Mutating a minibinder against a DUF7832 domain

Our target is a DUF7832 domain-containing protein from Parenemella sanctibonifatiensis: MTSKFDDMDWHLGGDDFPDDLPEEAAATHIGMYFTWLVERGLVGEDLVREHGAALDQVRSGQLRGSGFIVDQCDGQLLAQYLTEVGAAFTEHVYDSYLEEYGNWGDPNVNIYALPDNDETYSEVQDLLDSRFAEWDPS

We start from this 64-residue minibinder: ETLAERFRRVARFYLISRVYTYEVGGEFFVEIRDGDFVYVYRVTEENFEEVLERLREFMRELRR

The predicted pose of the binder on its target:
């Protein structure tokens, strides 16, 4: 059904992406979501086998999730990277994740400029943990 | 806050490379380029939510 949930290139080509931000800023929201998937064990076996060392760096905080997305995933969040449960939840939540993420911070600040840091991730974690707890996969 | 400002704020992550917004003559438009088809909506208070839902549907199509 879904093959690709998000792609850096969709954002980089948009008129709203600021000229003064590095390209990696298009991956911040993707990387935040991905970090949460890693921490919840929702990343599939093939990705763990092929990229296990880099995933360990994400878990330890040595590598930002955005860095993993850029360096290891060609800027894409693919359904094939996820467990069956992870993909089903992402299908359910991803639109609301983007809408909530887009509302954080100052309304006058570009959404790609949200800091790629632990404070932003704390908000993402709280949101996704709450949504996952409410979700009924039946 | 203008209608255009409000729509852009709500639709932030949907304004990707295949979606264009512009103002002509004080009116606000959203254009979606979906393969061979181009859809243009003049956004008003009445159809605001409908156009937003069309963007959500377009994103789901891209994800397939």
């Amino acid at each position: 059904m879904t093959s690709k949930f998000d792609d850096m290139d969709w954002h980089l080509g948009g008129d709203d992406f600021p000229d003064d931000l590095p390209e990696e800023a298009a991956a911040t929201h993707i990387g935040m979501y991905f970090t949460w998937l890693v921490e919840r064990g929702l990343v599939g076996e093939d990705l763990v086998r092929e990229h296990g060392a880099a995933l360990d760096q994400v878990r330890s905080g040595q590598l930002r999730g955005s860095g993993f997305i850029v360096d290891q995933c060609d800027g894409q969040l693919l359904a094939q990277y996820l467990t069956e449960v992870g993909a089903a939840f992402t299908e359910h939540v991803y639109d609301s994740y983007l809408e909530e993420y887009g509302n954080w911070g100052d309304p006058n600040v570009n959404i790609y400029a949200l800091p790629d840091n632990d404070e932003t991730y704390s908000e993402v974690q709280d949101l996704l943990d709450s949504r996952f707890a409410e979700w009924d996969p039946s | 806050e203008t209608l255009a400002e409000r729509f852009r704020r709500v639709a932030r992550f949907y304004l990707i490379s295949r979606v264009y917004t512009y103002e002509v003559g004080g009116e606000f438009f959203v254009e979606i380029r979906d393969g061979d088809f181009v859809y243009v909506y003049r956004v008003t208070e009445e159809n605001f939510e409908e156009v937003l839902e069309r963007l959500r549907e377009f994103m789901r199509e891209l994800r397939r």

The site joins two stretches of the target: an N-terminal segment that includes Ser3, Lys4, Phe5 and Trp10, and a helix bearing Asp95, Leu98 and Glu99, with His29, Ile111 and Tyr112 nearby. The binder meets it with two helices and the loop after the first.

Every structure and outcome here is a computed prediction, untested by experiment. We compare each candidate with the parent, meaning the best design so far.

1. The candidate with F13T and R56N is predicted to associate less readily than the parent. In the binder's first helix, Phe13 fills a pocket lined by the target's His29, Leu98, Tyr101, Ile111 and Tyr112, whereas threonine reaches only Leu98 and Glu99. In the second helix, Asn56 gives up arginine's salt bridge to target Glu99. Either loss could be responsible.

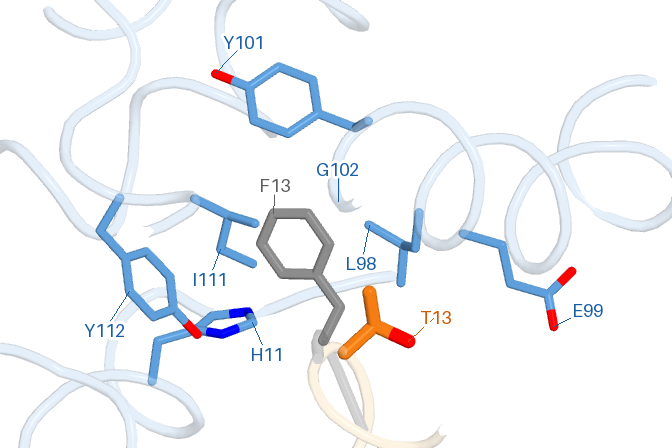
F13T near target Leu98, Tyr101 and Tyr112, with the old side chain gray, the new one orange and target residues blue. Only one of the repeated predictions is pictured each time, with dashes for its possible hydrogen bonds; only those that persist from model to model count as bonds in the text.

2. With Y14P, predicted engagement with the target fades sharply. The binder's Tyr14, at the end of the first helix, lies against target Glu99 and hydrogen-bonds to it. Proline cannot donate that bond and may distort the helix, but the candidate has no reliable placement to inspect.

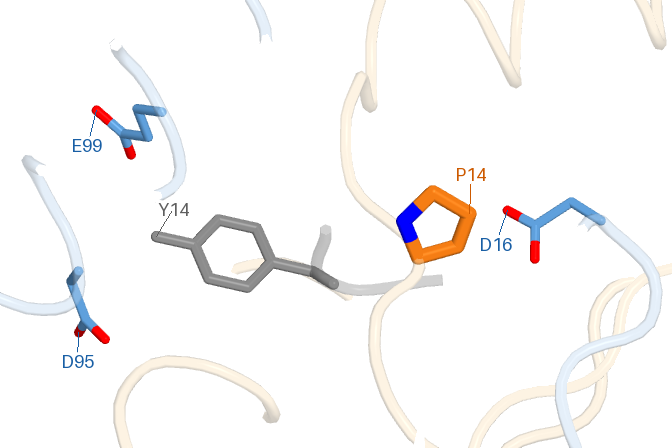
Y14P with target Asp16, Asp95 and Glu99.

3. The short version for Y14F with R63H: likely worse binding. The binder's Phe14 keeps its ring against target Glu99 but lacks the hydrogen-bonding hydroxyl. Near the end of the second helix, Arg63 forms a salt bridge with target Asp95, rests against Trp10 and bonds to the backbone from Ser3 to Phe5. Histidine merely touches Lys4 and Phe5, so both mutations remove polar links.

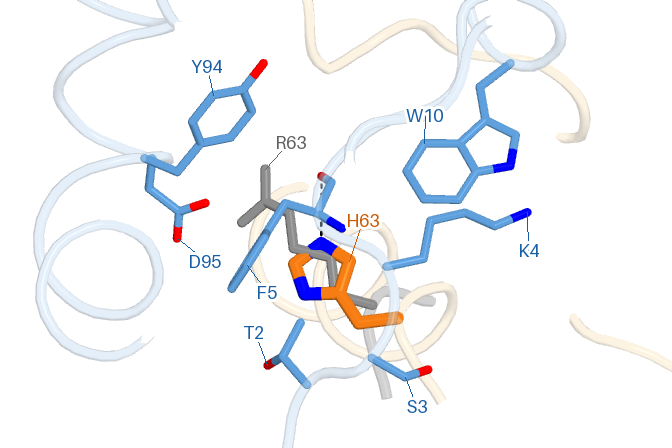
R63H with target Ser3, Lys4, Phe5, Trp10 and Asp95.

4. For R63F, predicted binding is far lower. No convincing complex emerges, but this mutation isolates the binder's Arg63. A phenyl ring offers neither charge for target Asp95 nor a hydrogen-bond donor for the backbone of Phe5, which plausibly explains the drop.

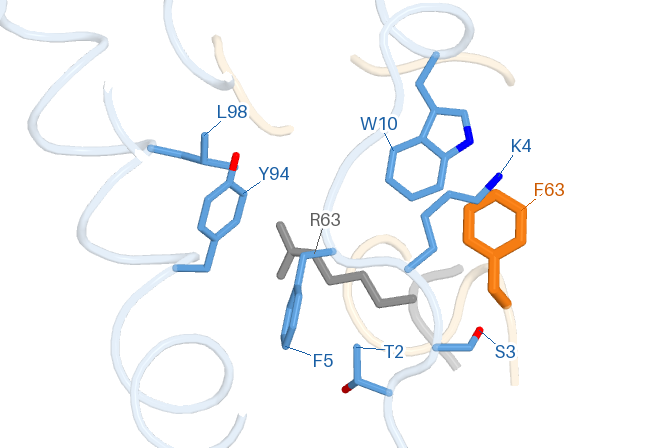
R63F laid onto the parent's pose, near target Lys4, Phe5 and Trp10.

5. The candidate with Y14H and R64Y is expected to associate far less readily than the parent. The shorter histidine may miss target Glu99, and the binder's last residue, whose backbone bonds to target Ser3 in the parent, becomes aromatic. Without a dependable pose, we cannot divide the blame.

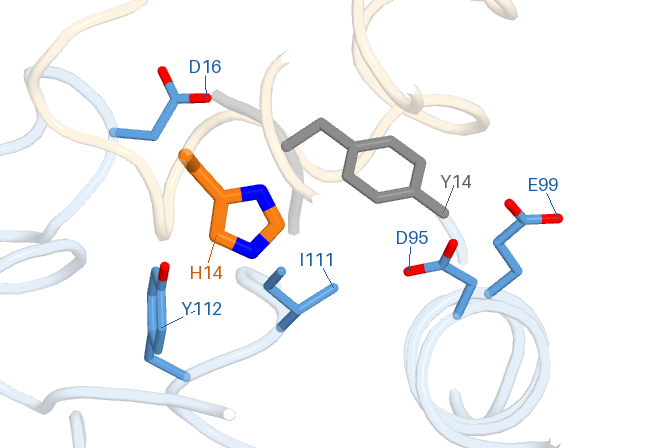
Y14H laid onto the parent's pose, near target Asp95 and Glu99.

6. With R63I, engagement likely fades. The binder's Ile63 touches target Thr2 and Trp10, but the Asp95 salt bridge and this position's backbone bonds disappear. The binder's Arg12 picks up different hydrogen bonds around target Asn103, evidently without compensating. Hydrophobic contact alone seems insufficient at position 63.

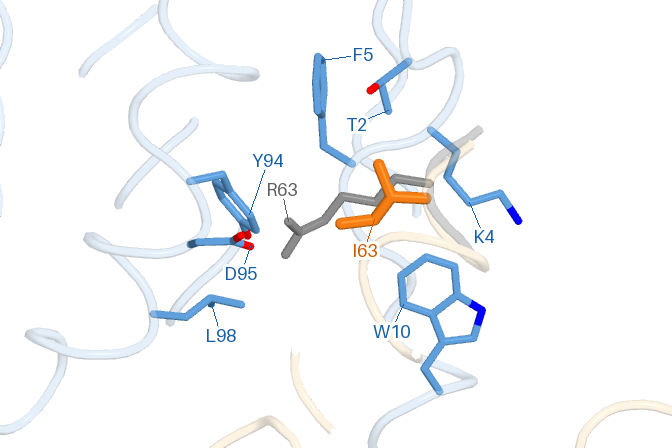
R63I with target Thr2, Trp10 and Asp95.

7. In short, I16V with M59R likely means worse binding. The binder's Ile16, in the loop, and Met59, in the second helix, both lean on target Trp10. Valine shortens one hydrophobic contact and arginine brings charge to the other, though the uncertain pose leaves this explanation tentative.

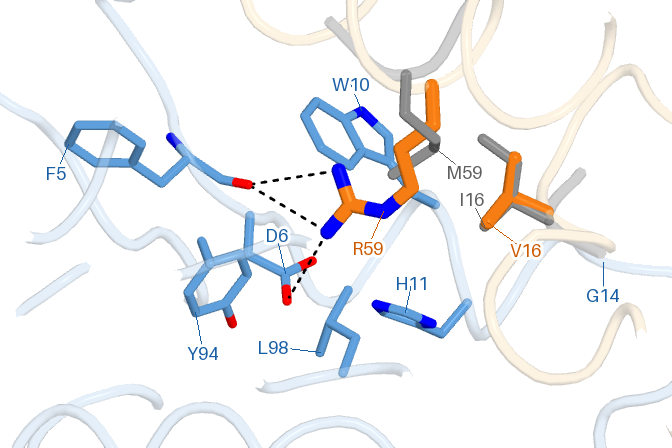
M59R and I16V around target Trp10, His11 and Leu98.

8. For S17L, predicted binding is higher. This loop residue keeps its backbone hydrogen bond to target Trp10 and its contact with Gly13, and leucine now also nestles against Trp10. Covering more of that large nonpolar residue probably accounts for the gain. The candidate becomes the parent.

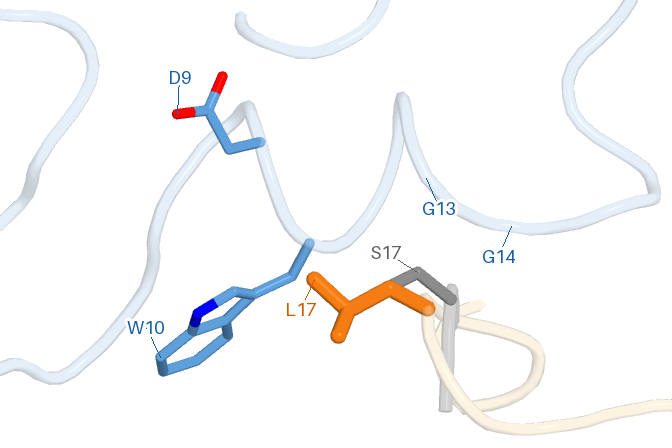
S17L with target Asp9, Trp10 and Gly13.

9. The candidate with R56S and M59T is predicted to associate far less readily. The binder's Arg56 pairs with target Glu99, while Met59 spans Trp10 and Leu98. Neither short replacement holds any lasting contact, so a salt bridge and a hydrophobic contact vanish together.

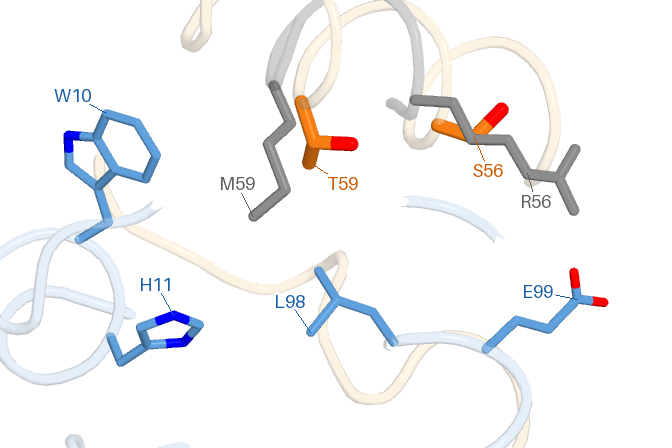
M59T and R56S with target Trp10, Leu98 and Glu99.

10. With F13L and R18F, engagement likely intensifies. The binder's Leu13 occupies much the same pocket as phenylalanine, minus target His11, which the binder's Ile16 now touches. The binder's Tyr14 also reaches target Leu98. Loop position 18 makes no persistent contact before or after. Leucine may let its neighbours settle better, but we cannot separate the mutations. Both carry forward.

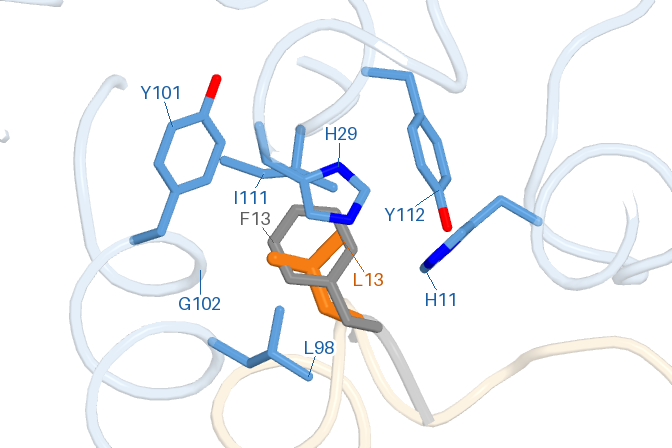
F13L with target His11, His29, Leu98, Tyr101, Ile111 and Tyr112.

11. The short version for L13I with R63K: likely much worse binding. The binder's Ile13, branched close to the backbone, loses target His29 and Tyr101. Lys63 preserves the salt bridge to target Asp95 but none of the bonds to the backbone from Ser3 to Phe5. Charge alone may not substitute for arginine, although the pocket change could matter too.

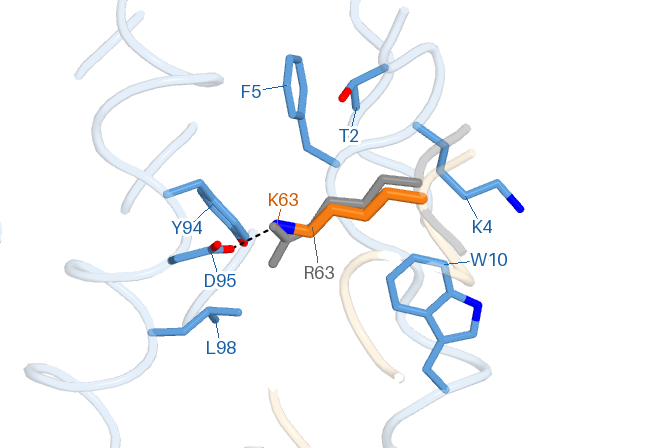
R63K with target Lys4, Phe5, Trp10 and Asp95.

12. For L13M with R64Y, predicted binding is lower. The binder's Met13 retains leucine's pocket contacts and adds target Gly102. Tyr64 trades a backbone bond to target Ser3 for contact with Met1. That lost bond or methionine's flexibility might be costly, but the contacts give no clear explanation.

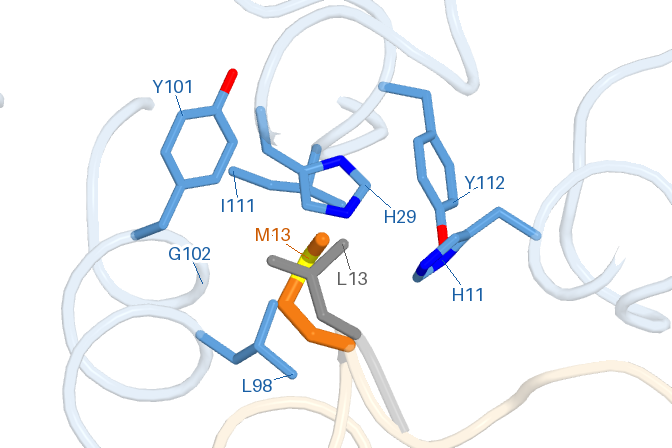
L13M with target His29, Leu98, Tyr101, Gly102 and Tyr112.

13. The candidate with R12W and L13A is expected to associate more readily than the parent. Here the pocket changes hands. The binder's Arg12 sits at its rim, bonding to the backbone of target Gly102 and Val109. Trp12 instead reaches in to His29, Leu98, Tyr101, Ile111 and Tyr112, and hydrogen-bonds to the Leu98 backbone. The binder's Ala13 touches only Leu98, presumably making room, and its Arg8 gains a salt bridge to target Asp16. We keep the pair.

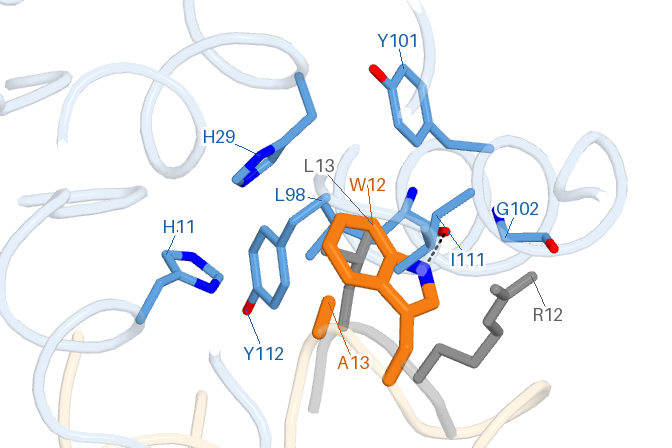
R12W and L13A with target His29, Leu98, Tyr101, Ile111 and Tyr112.

14. With R9K, engagement likely remains steady. In the binder's first helix, Arg9 only grazes target Gly102 and Asn103, while lysine rests against Asn103. Exchanging positive side chains at the edge seems to matter little, and the parent stays.

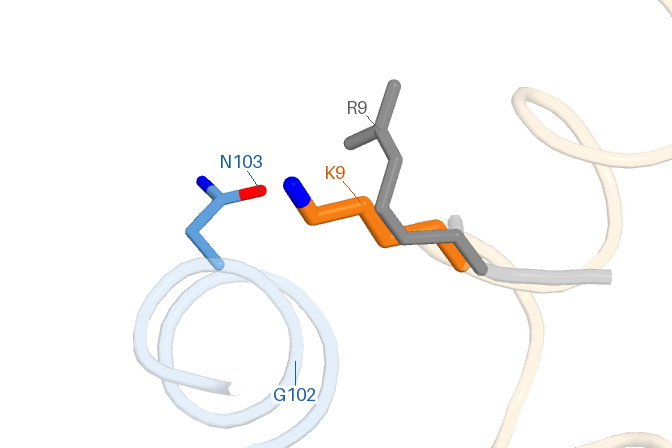
R9K with target Gly102 and Asn103.

15. In short, L62F likely brings no real change in binding. Leucine and phenylalanine both lie against target Trp10 from the binder's second helix, suggesting that either hydrophobic side chain serves. We retain leucine.

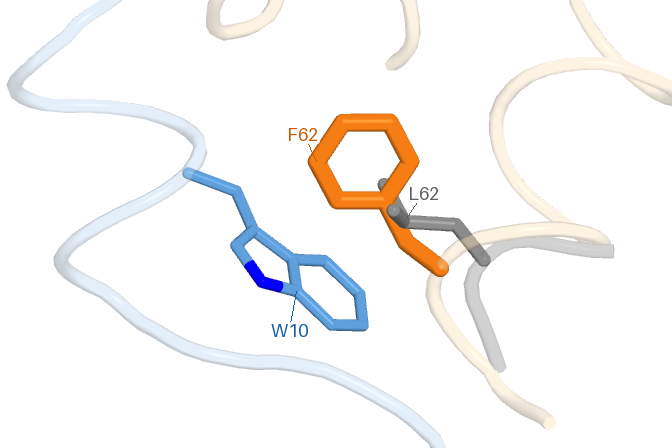
L62F with target Trp10.

16. For L15S, predicted binding is lower. The binder's Leu15, in the loop, only brushes target Gly14 and Asp16. Serine gains a hydrogen bond to Asp16, but the binder's Arg8 loses its salt bridge to that residue, and Trp12 loses its packing against target Leu98. The new bond may displace a more useful one.

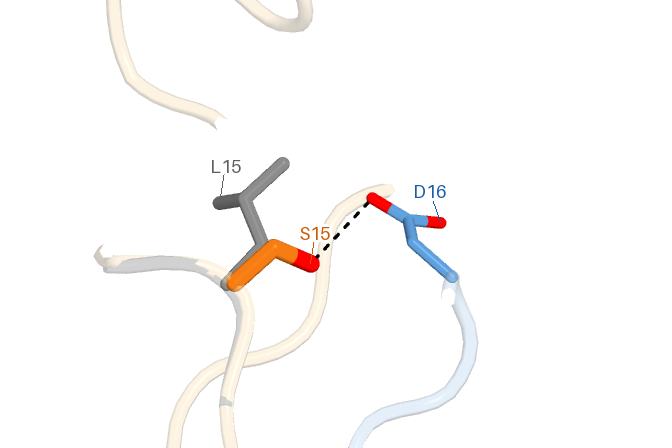
L15S with target Asp16.

The best design overall is candidate 13, which differs from the start by R12W, F13A, S17L and R18F. It has a confidently modelled interface and far better predicted binding than the starting design: ETLAERFRRVAWAYLILFVYTYEVGGEFFVEIRDGDFVYVYRVTEENFEEVLERLREFMRELRR

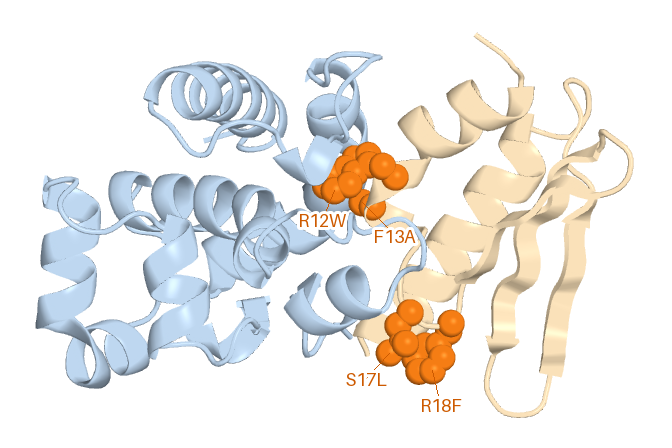
The final complex, with the target pale blue, the binder pale orange and side chains that differ from the start as orange spheres.

So what does this target want? The predictions favor a large hydrophobic side chain in its pocket of His29, Leu98, Tyr101, Ile111 and Tyr112, best supplied here by the binder's Trp12 with a small Ala13 beside it. They also favor a nonpolar collar around target Trp10, made of the binder's Ile16, Leu17, Met59 and either leucine or phenylalanine at 62.

The polar anchor is the binder's Arg63, which links target Asp95 to the N-terminal backbone; every candidate replacing it fares worse. The favored design also places Arg60 against target Asp95, Arg56 and Tyr14 against Glu99, and Arg8 against Asp16, while binder position 9 accepts arginine or lysine.

The predictions argue against proline at binder position 14 and serine at 15. Less certainly, because these mutations come in pairs, they discourage shortening position 56, making 59 small or charged, and putting tyrosine at 64.